# A nanobody against a YolD-like protein

The target was a YolD-like family protein from Lysinibacillus, or possibly one domain of it. All structures and outcomes here were predicted, and none was measured.

Target: MFLFKGEMNGTMAMLQLKKVHLERDEFELEEIAYALSEAKEEGKIKVFIVHQQQEPLTGMVMKMDANTKLIHIQNEAGDVYKVHFLDILEVLSAE

Starting nanobody: QVQLVETGGGLVQAGGSLRLSCVASGGIEGFFSMGWFRQAPGKERDFVAGILLIIDYTYYQDSVKGRFTISRDNAKNTVYLQMNSLKPEDTAVYYCKARERGGRGRGILSLVWGRGTLVTVSS

Co-folded model of the target and the binder:
């Protein structure tokens, strides 16, 4: 859910906009955690649907950081993306 | 082979507190999540609180947020449910649930349930 774009001027207002994590029920949370854990253990490339991102992220789960709640996903080019656990909406097969 | 044993239930006055314990006979390192469910007479089993062990993330049913706390102690192979400000509506049998880690399937067969512990909250 996009929260809001108030009457703001310039880049400073956009930098103050905070991302709101999507709330999910217990089944959704457990399903996503299981899919992430399975993807990490199997070392398979997956497609991740990320909250408020229009493009899917394709890569391998390299780390699930319990301190930050960030999932480290490395794409084919070697770039590492750190995505908050609550922002991962789906974990799909890459084919 | 792995068993979950709940303890700590009992009779308590409204406004009181209880701490439930769930001990896993094989340890909790083999699970990716654990949680508590409850079943009141004539009702379906409802989610109460969970912990995703692999990411150390806790989550709660709205009706218990701020009153109940789930936690773990790896050294004791135990997950706790601290229940504060108890209400008569919290009366139920409380069940511990765990799901195994690993590359196995995602079916219900990976779930382990305890036998439950009764919590009665009197007004």
């Amino acid at each position: 859910m996009f929260l809001f774009k108030g009457e703001m001027n310039g880049t400073m207002a956009m930098l103050q906009l905070k991302k709101v994590h999507l709330e999910r029920d217990e089944f959704e949370l457990e399903e996503i955690a299981y899919a992430l854990s399975e993807a990490k253990e199997e070392g398979k490339i997956k497609v991740f649907i990320v909250h408020q991102q229009q493009e899917p992220l394709t890569g391998m789960v390299m780390k699930m950081d319990a301190n930050t709640k960030l999932i480290h996903i490395q794409n084919e080019a070697g770039d590492v993306y750190k995505v908050h656990f609550l922002d991962i909406l789906e974990v799909l097969s890459a084919e | 082979q792995v068993q979950l044993v709940e303890t700590g239930g009992g009779l308590v006055q409204a406004g009181g507190s209880l701490r439930l314990s769930c001990v896993a006979s094989g340890g909790i390192e083999g699970f990716f999540s654990m949680g508590w469910f409850r079943q009141a007479p004539g009702k379906e089993r409802d989610f109460v609180a969970g912990i995703l062990l692999i990411i150390d993330y806790t989550y709660y049913q709205d009706s218990v947020k701020g009153r109940f706390t789930i936690s773990r102690d790896n050294a004791k192979n135990t997950v706790y449910l601290q229940m504060n400000s108890l209400k008569p509506e919290d009366t139920a049998v409380y069940y511990c649930k765990a799901r195994e880690r690993g590359g196995r399937g995602r079916g219900i067969l990976s779930l382990v349930w305890g036998r439950g512990t009764l919590v009665t909250v009197s007004s």

Numbering runs sequentially along each chain rather than by an antibody scheme.

The binder lay along a glutamate-rich helix. Its K97 and R99 formed salt bridges with target E30, and its R101 with target E41. CDR2 reached a neighbouring, largely hydrophobic patch around target M64, F85 and L86. Each variant was built on the template, meaning the best design so far, and compared with it.

## The helix face and the CDR2 patch

We begin with D56N+G102Y. In CDR2, the D56 backbone hydrogen-bonded to target K69, while G102 in CDR3 grazed target Y34. The variant's predicted hold was neither firmer nor looser. N56 kept the bond, as a backbone interaction allows, and Y102 leaned on target Y34 and E38, perhaps offset by binder I54 leaving target S37.

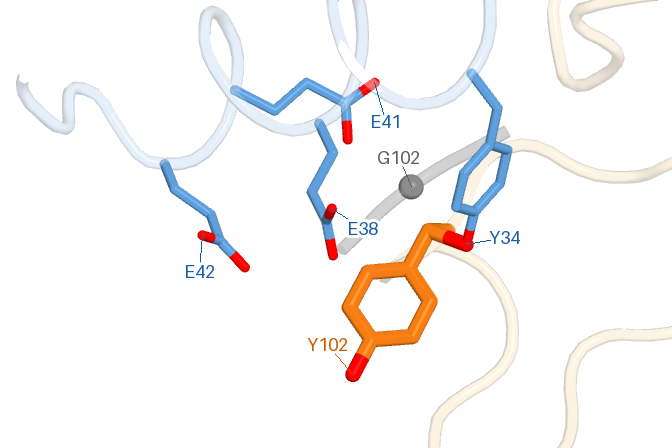
G102Y beside target Y34, E38, E41 and E42, with the old side chain gray, the new one orange and target residues blue. Here and below, any dashes link polar atoms that lie close in one sampled model; the description keeps to bonds found in a majority of the models.

F32Y+D56N repeated the substitution at the K69 contact and changed CDR1's F32, which rested on target E30, A33 and Y34. The binder was predicted to be less sticky. N56 again kept its bond, but Y32 lost target A33. Since D56N had been tolerated before, the added hydroxyl was the likelier culprit, perhaps fitting poorly against the helix.

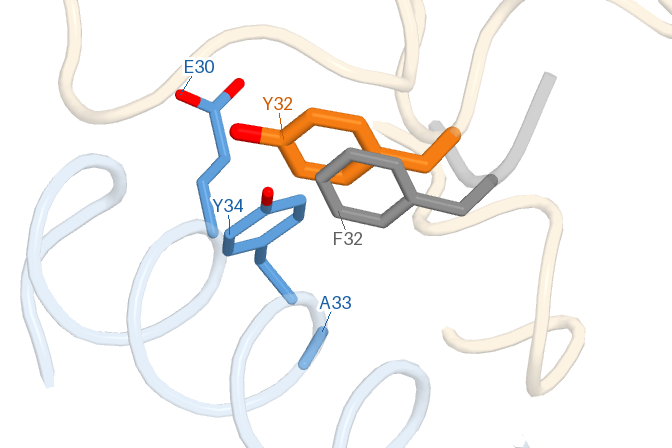
F32Y with target E30, A33 and Y34.

L52I+I55L reshaped CDR2, where L52 touched target E30, A33 and F85, and I55 met target M64 and K69. Predicted affinity increased, and this became the template. I52 kept A33 and F85, while L55 retained M64 and a backbone bond to K69 and also reached F85. Binder R99 gained a salt bridge with target E31. Moving the side-chain branch points probably improved the fit, though neither substitution was tested alone.

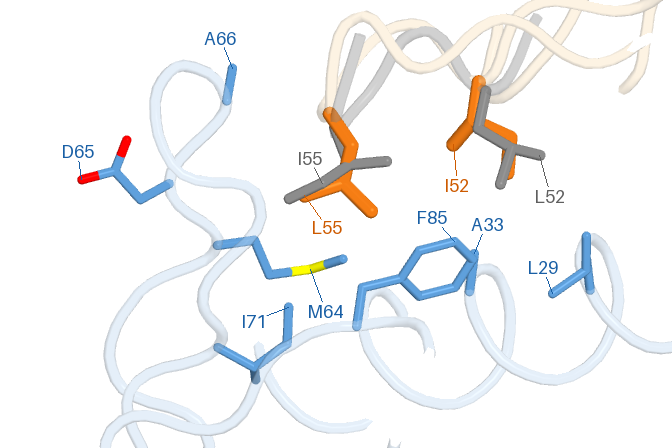
L52I+I55L among target L29, A33, M64, I71 and F85.

## Charges and rings along the helix

In D56M+Y59T+R99Q, D56 had been skimming target A66 and K69, Y59 lay against target E26, and R99 paired with target E31 and touched Y34. The combination appeared to impair modelled binding. M56 stayed peripheral, T59 made only glancing contact, and Q99 just brushed target E30. Removing a positive charge from an acidic surface was a plausible cost.

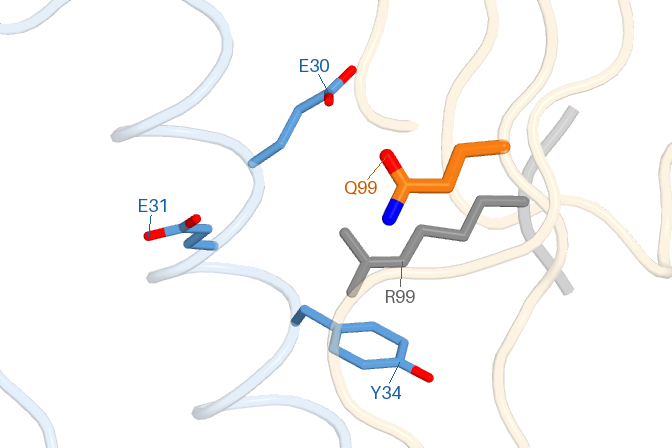
R99Q near target E30, E31 and Y34.

R99K+R106Y changed the same arginine, along with R106, which had no stable contact. The predicted hold was looser. K99 lost target E31 and Y34, and Y106 only skirted target Y34 and E42. Charge alone therefore seemed insufficient at 99, where arginine's reach and flat, hydrogen-bonding end may have mattered.

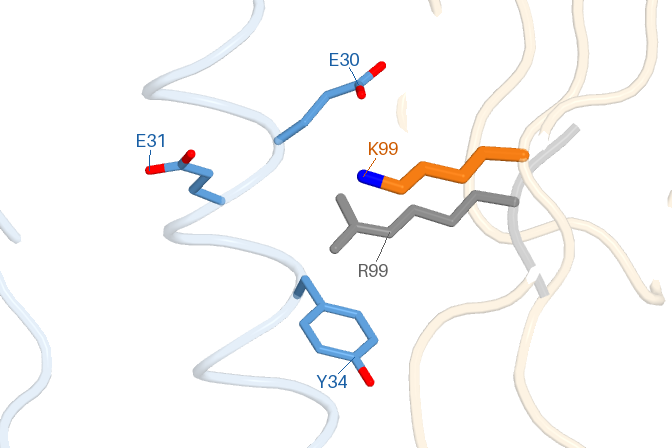
R99K near target E30, E31 and Y34.

F32P+S33W+Y59M replaced the ring spanning target E30, A33, Y34 and S37, the serine hydrogen-bonded to E30, and the tyrosine on E26. Modelled stickiness was about unchanged. P32 kept all but E30, W33 traded the hydrogen bond for packing against E30, and M59 added target L29. Gains and losses may have balanced.

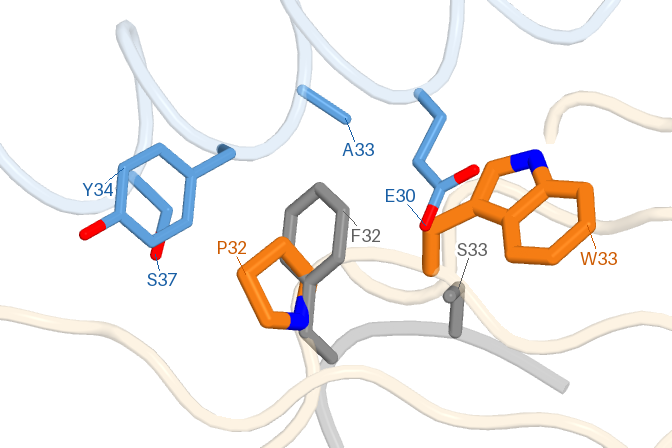
F32P+S33W against target E30, A33, Y34 and S37.

F32I+E100R+R106P altered that ring again, plus E100, which grazed target Y34, and the detached R106. Predicted affinity roughly matched the template's. I32 held target A33 and Y34, while R100 and P106 stayed marginal. Position 32 apparently could manage with a nonaromatic, nonpolar side chain.

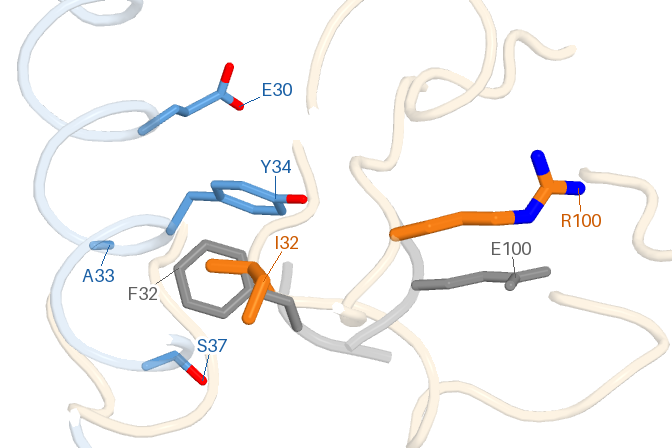
F32I+E100R with target E30, A33, Y34 and S37.

## CDR2 and the surrounding loops

Next came Y57F+Y59N+L111A. Y57 sat on target K69, F85 and L86, Y59 touched target E26, and L111 in CDR3 had no lasting contact. The changes appeared to enhance modelled binding and were carried forward. F57 kept the same partners, N59 moved to target L29, and A111 stayed clear, while binder I52 gained target L29 and E30. Shedding a hydroxyl may have suited the hydrophobic patch, but the credit could not be divided.

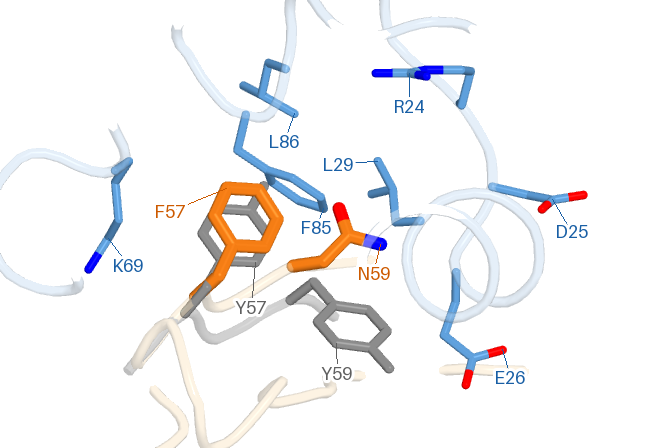
Y57F+Y59N with target E26, L29, K69, F85 and L86.

In L55F+R101L, L55 had nestled among target M64, I71 and F85, and R101 had engaged target Y34, S37 and E41. The predicted hold was far looser. F55 spread onto target D65 and A66, but binder I54 lost target M64. L101 kept only Y34, giving up a hydrogen bond and a salt bridge. Crowding by the ring, the lost polar contacts, or both could have been responsible.

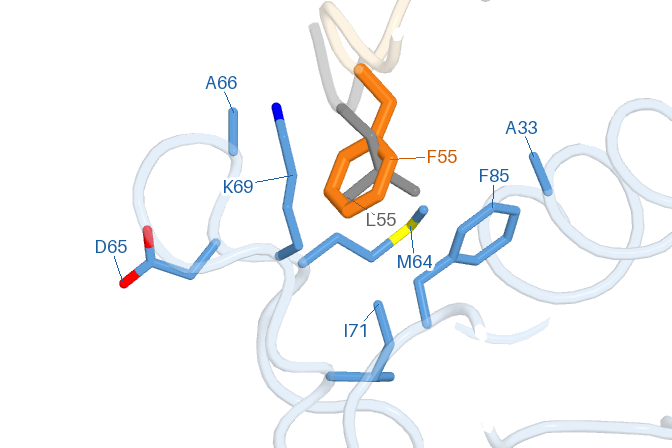
L55F among target M64, D65, A66, K69, I71 and F85.

I28T+F31L changed CDR1 residues that had no persistent target contact. The binder was predicted to be stickier, and this became the template. Neither new residue settled on the target, although framework F37 gained target E26. The contacts did not explain the result; an effect on loop shape was possible.

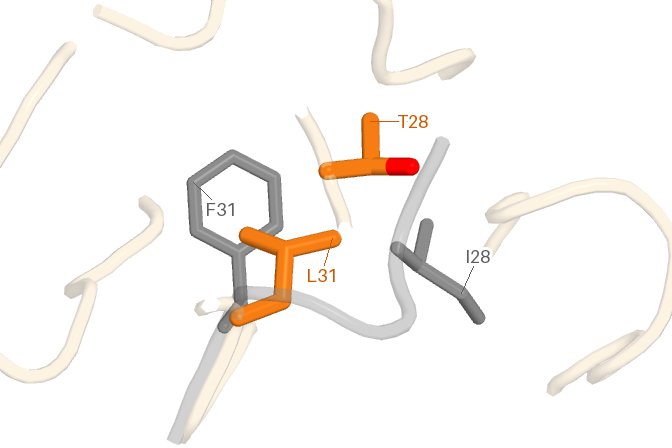
I28T+F31L, with the old binder laid onto the new pose and no target residue close enough to draw.

## Contacts across the CDRs

S33N+L55Y+G105N altered the serine bonded to target E30, the leucine among target M64, I71 and F85, and a glycine grazing target Y34 and E38. Predicted affinity decreased sharply. The model could not place the binder reliably, so no new contacts could be read. Still, both variants with a ring at 55 had fared badly, suggesting limited room there.

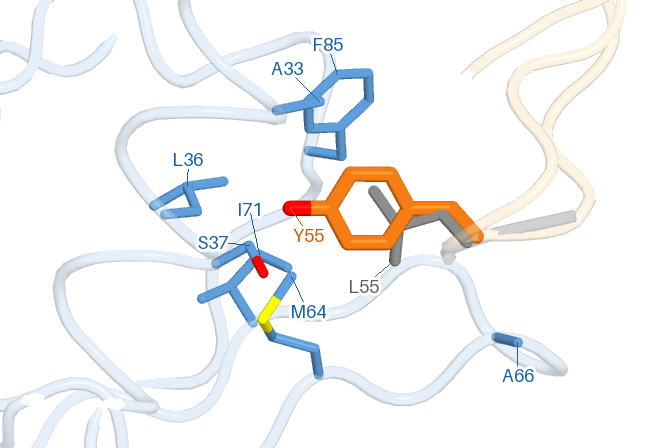
L55Y with target A33, L36, M64, I71 and F85.

F57I+R99H removed the ring on target K69, F85 and L86, and the arginine that now touched target F27 and bridged E30 and E31. This appeared to impair modelled binding severely. I57 lost L86, H99 only brushed E30, and binder K97 lost its bridge to E30 too. Shorter side chains probably weakened both the hydrophobic and charged contacts.

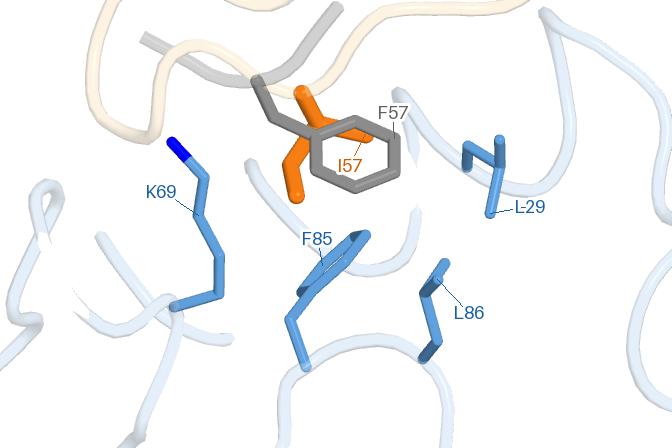
F57I with target L29, K69, F85 and L86.

F32R+R99A replaced the same arginine and the phenylalanine on target A33 and Y34. The predicted hold was far looser. The pose shifted, R32 kept only Y34, and A99 formed no salt bridge. An arginine at 32 apparently could not stand in for the one at 99.

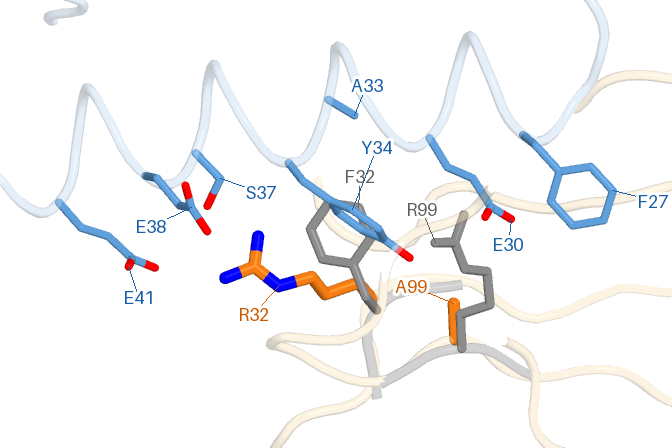
F32R+R99A along target F27, E30, A33, Y34 and E38.

S33H+G105I revisited the serine at target E30 and the glycine near target Y34 and E38. The binder was predicted to be far less sticky. H33 hydrogen-bonded to target E26 and E30, but binder K97 lost its salt bridge to E26, and I105 made no stable contact. Histidine may have disturbed the charge network, or isoleucine strained the loop. Size alone at 33 was unlikely to explain it, since tryptophan had been tolerated.

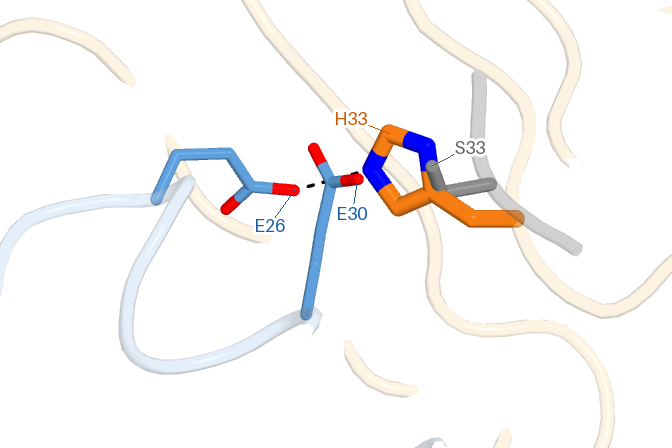
S33H beside target E26 and E30.

## The middle of CDR3

In R101P+R104G+R106P, R101 by now rested only on target Y34, R106 grazed it, and R104 had no steady partner. Predicted affinity was about level with the template's. P101 kept Y34, while G104 and P106 stayed clear. Binder I108 left the helix as L109 reached target Y34, suggesting an adaptable loop that did not depend on these charges.

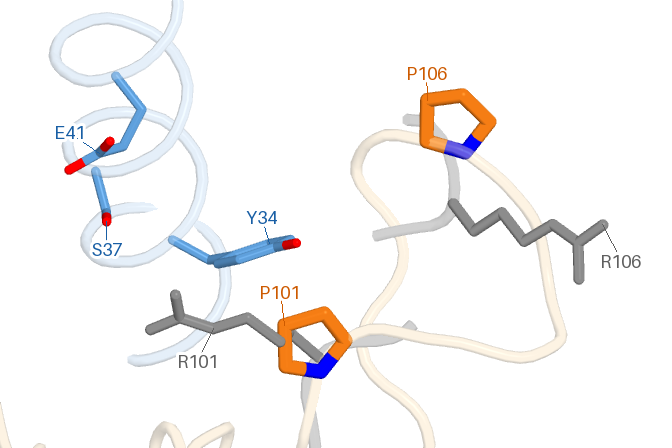
R101P+R106P near target Y34, S37 and E41.

R104M+G105Q changed the free arginine and the glycine skimming target Y34 and E38. Modelled binding appeared essentially unaffected. Neither new residue engaged the target, and binder L109 again reached target Y34, perhaps offsetting contacts lost by K97 and I108. Glycine was thus apparently not essential at 105.

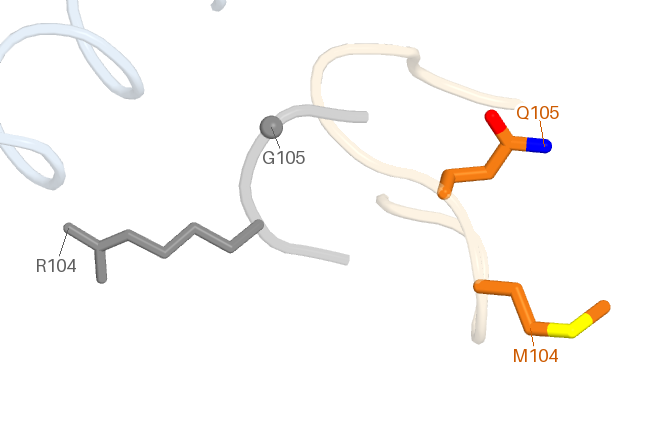
R104M+G105Q, with the old binder laid onto the new pose and no target residue close enough to draw.

## What the target wants

The best design carried I28T+F31L+L52I+I55L+Y57F+Y59N+L111A. It was predicted to bind far better than the start, with a confidently modelled interface.

Final nanobody: QVQLVETGGGLVQAGGSLRLSCVASGGTEGLFSMGWFRQAPGKERDFVAGIILILDFTNYQDSVKGRFTISRDNAKNTVYLQMNSLKPEDTAVYYCKARERGGRGRGILSAVWGRGTLVTVSS

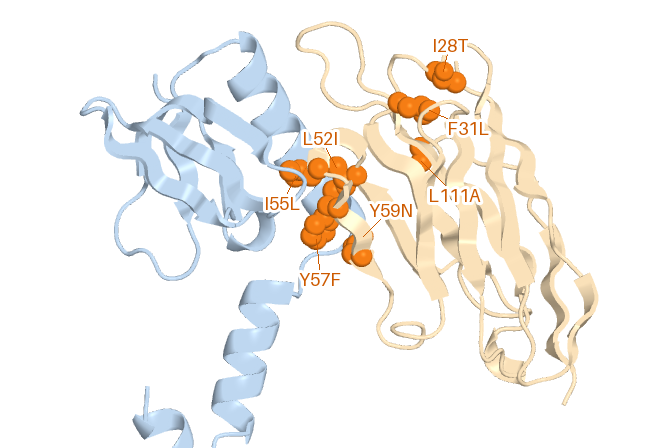
The final complex, with the target pale blue, the binder pale orange and side chains that differ from the start as orange spheres.

The predictions favored positive charge against target E26, E30 and E31, supplied by binder K97 and R99. Every variant that replaced R99 fared worse, even with lysine, although each carried other substitutions. Binder S33 added a hydrogen bond to target E30, and a nonpolar residue at 32 covered target A33 and Y34.

On the hydrophobic patch, they favored binder I52 against target L29, A33 and F85, L55 among target M64, I71 and F85, and F57 over target F85 and L86, with the CDR2 backbone bonded to target K69. Most changes in the middle of CDR3 seemed to matter less.

The predictions argued against replacing R99 and, less certainly, against rings at 55, tyrosine or arginine at 32, asparagine or histidine at 33, and isoleucine at 57.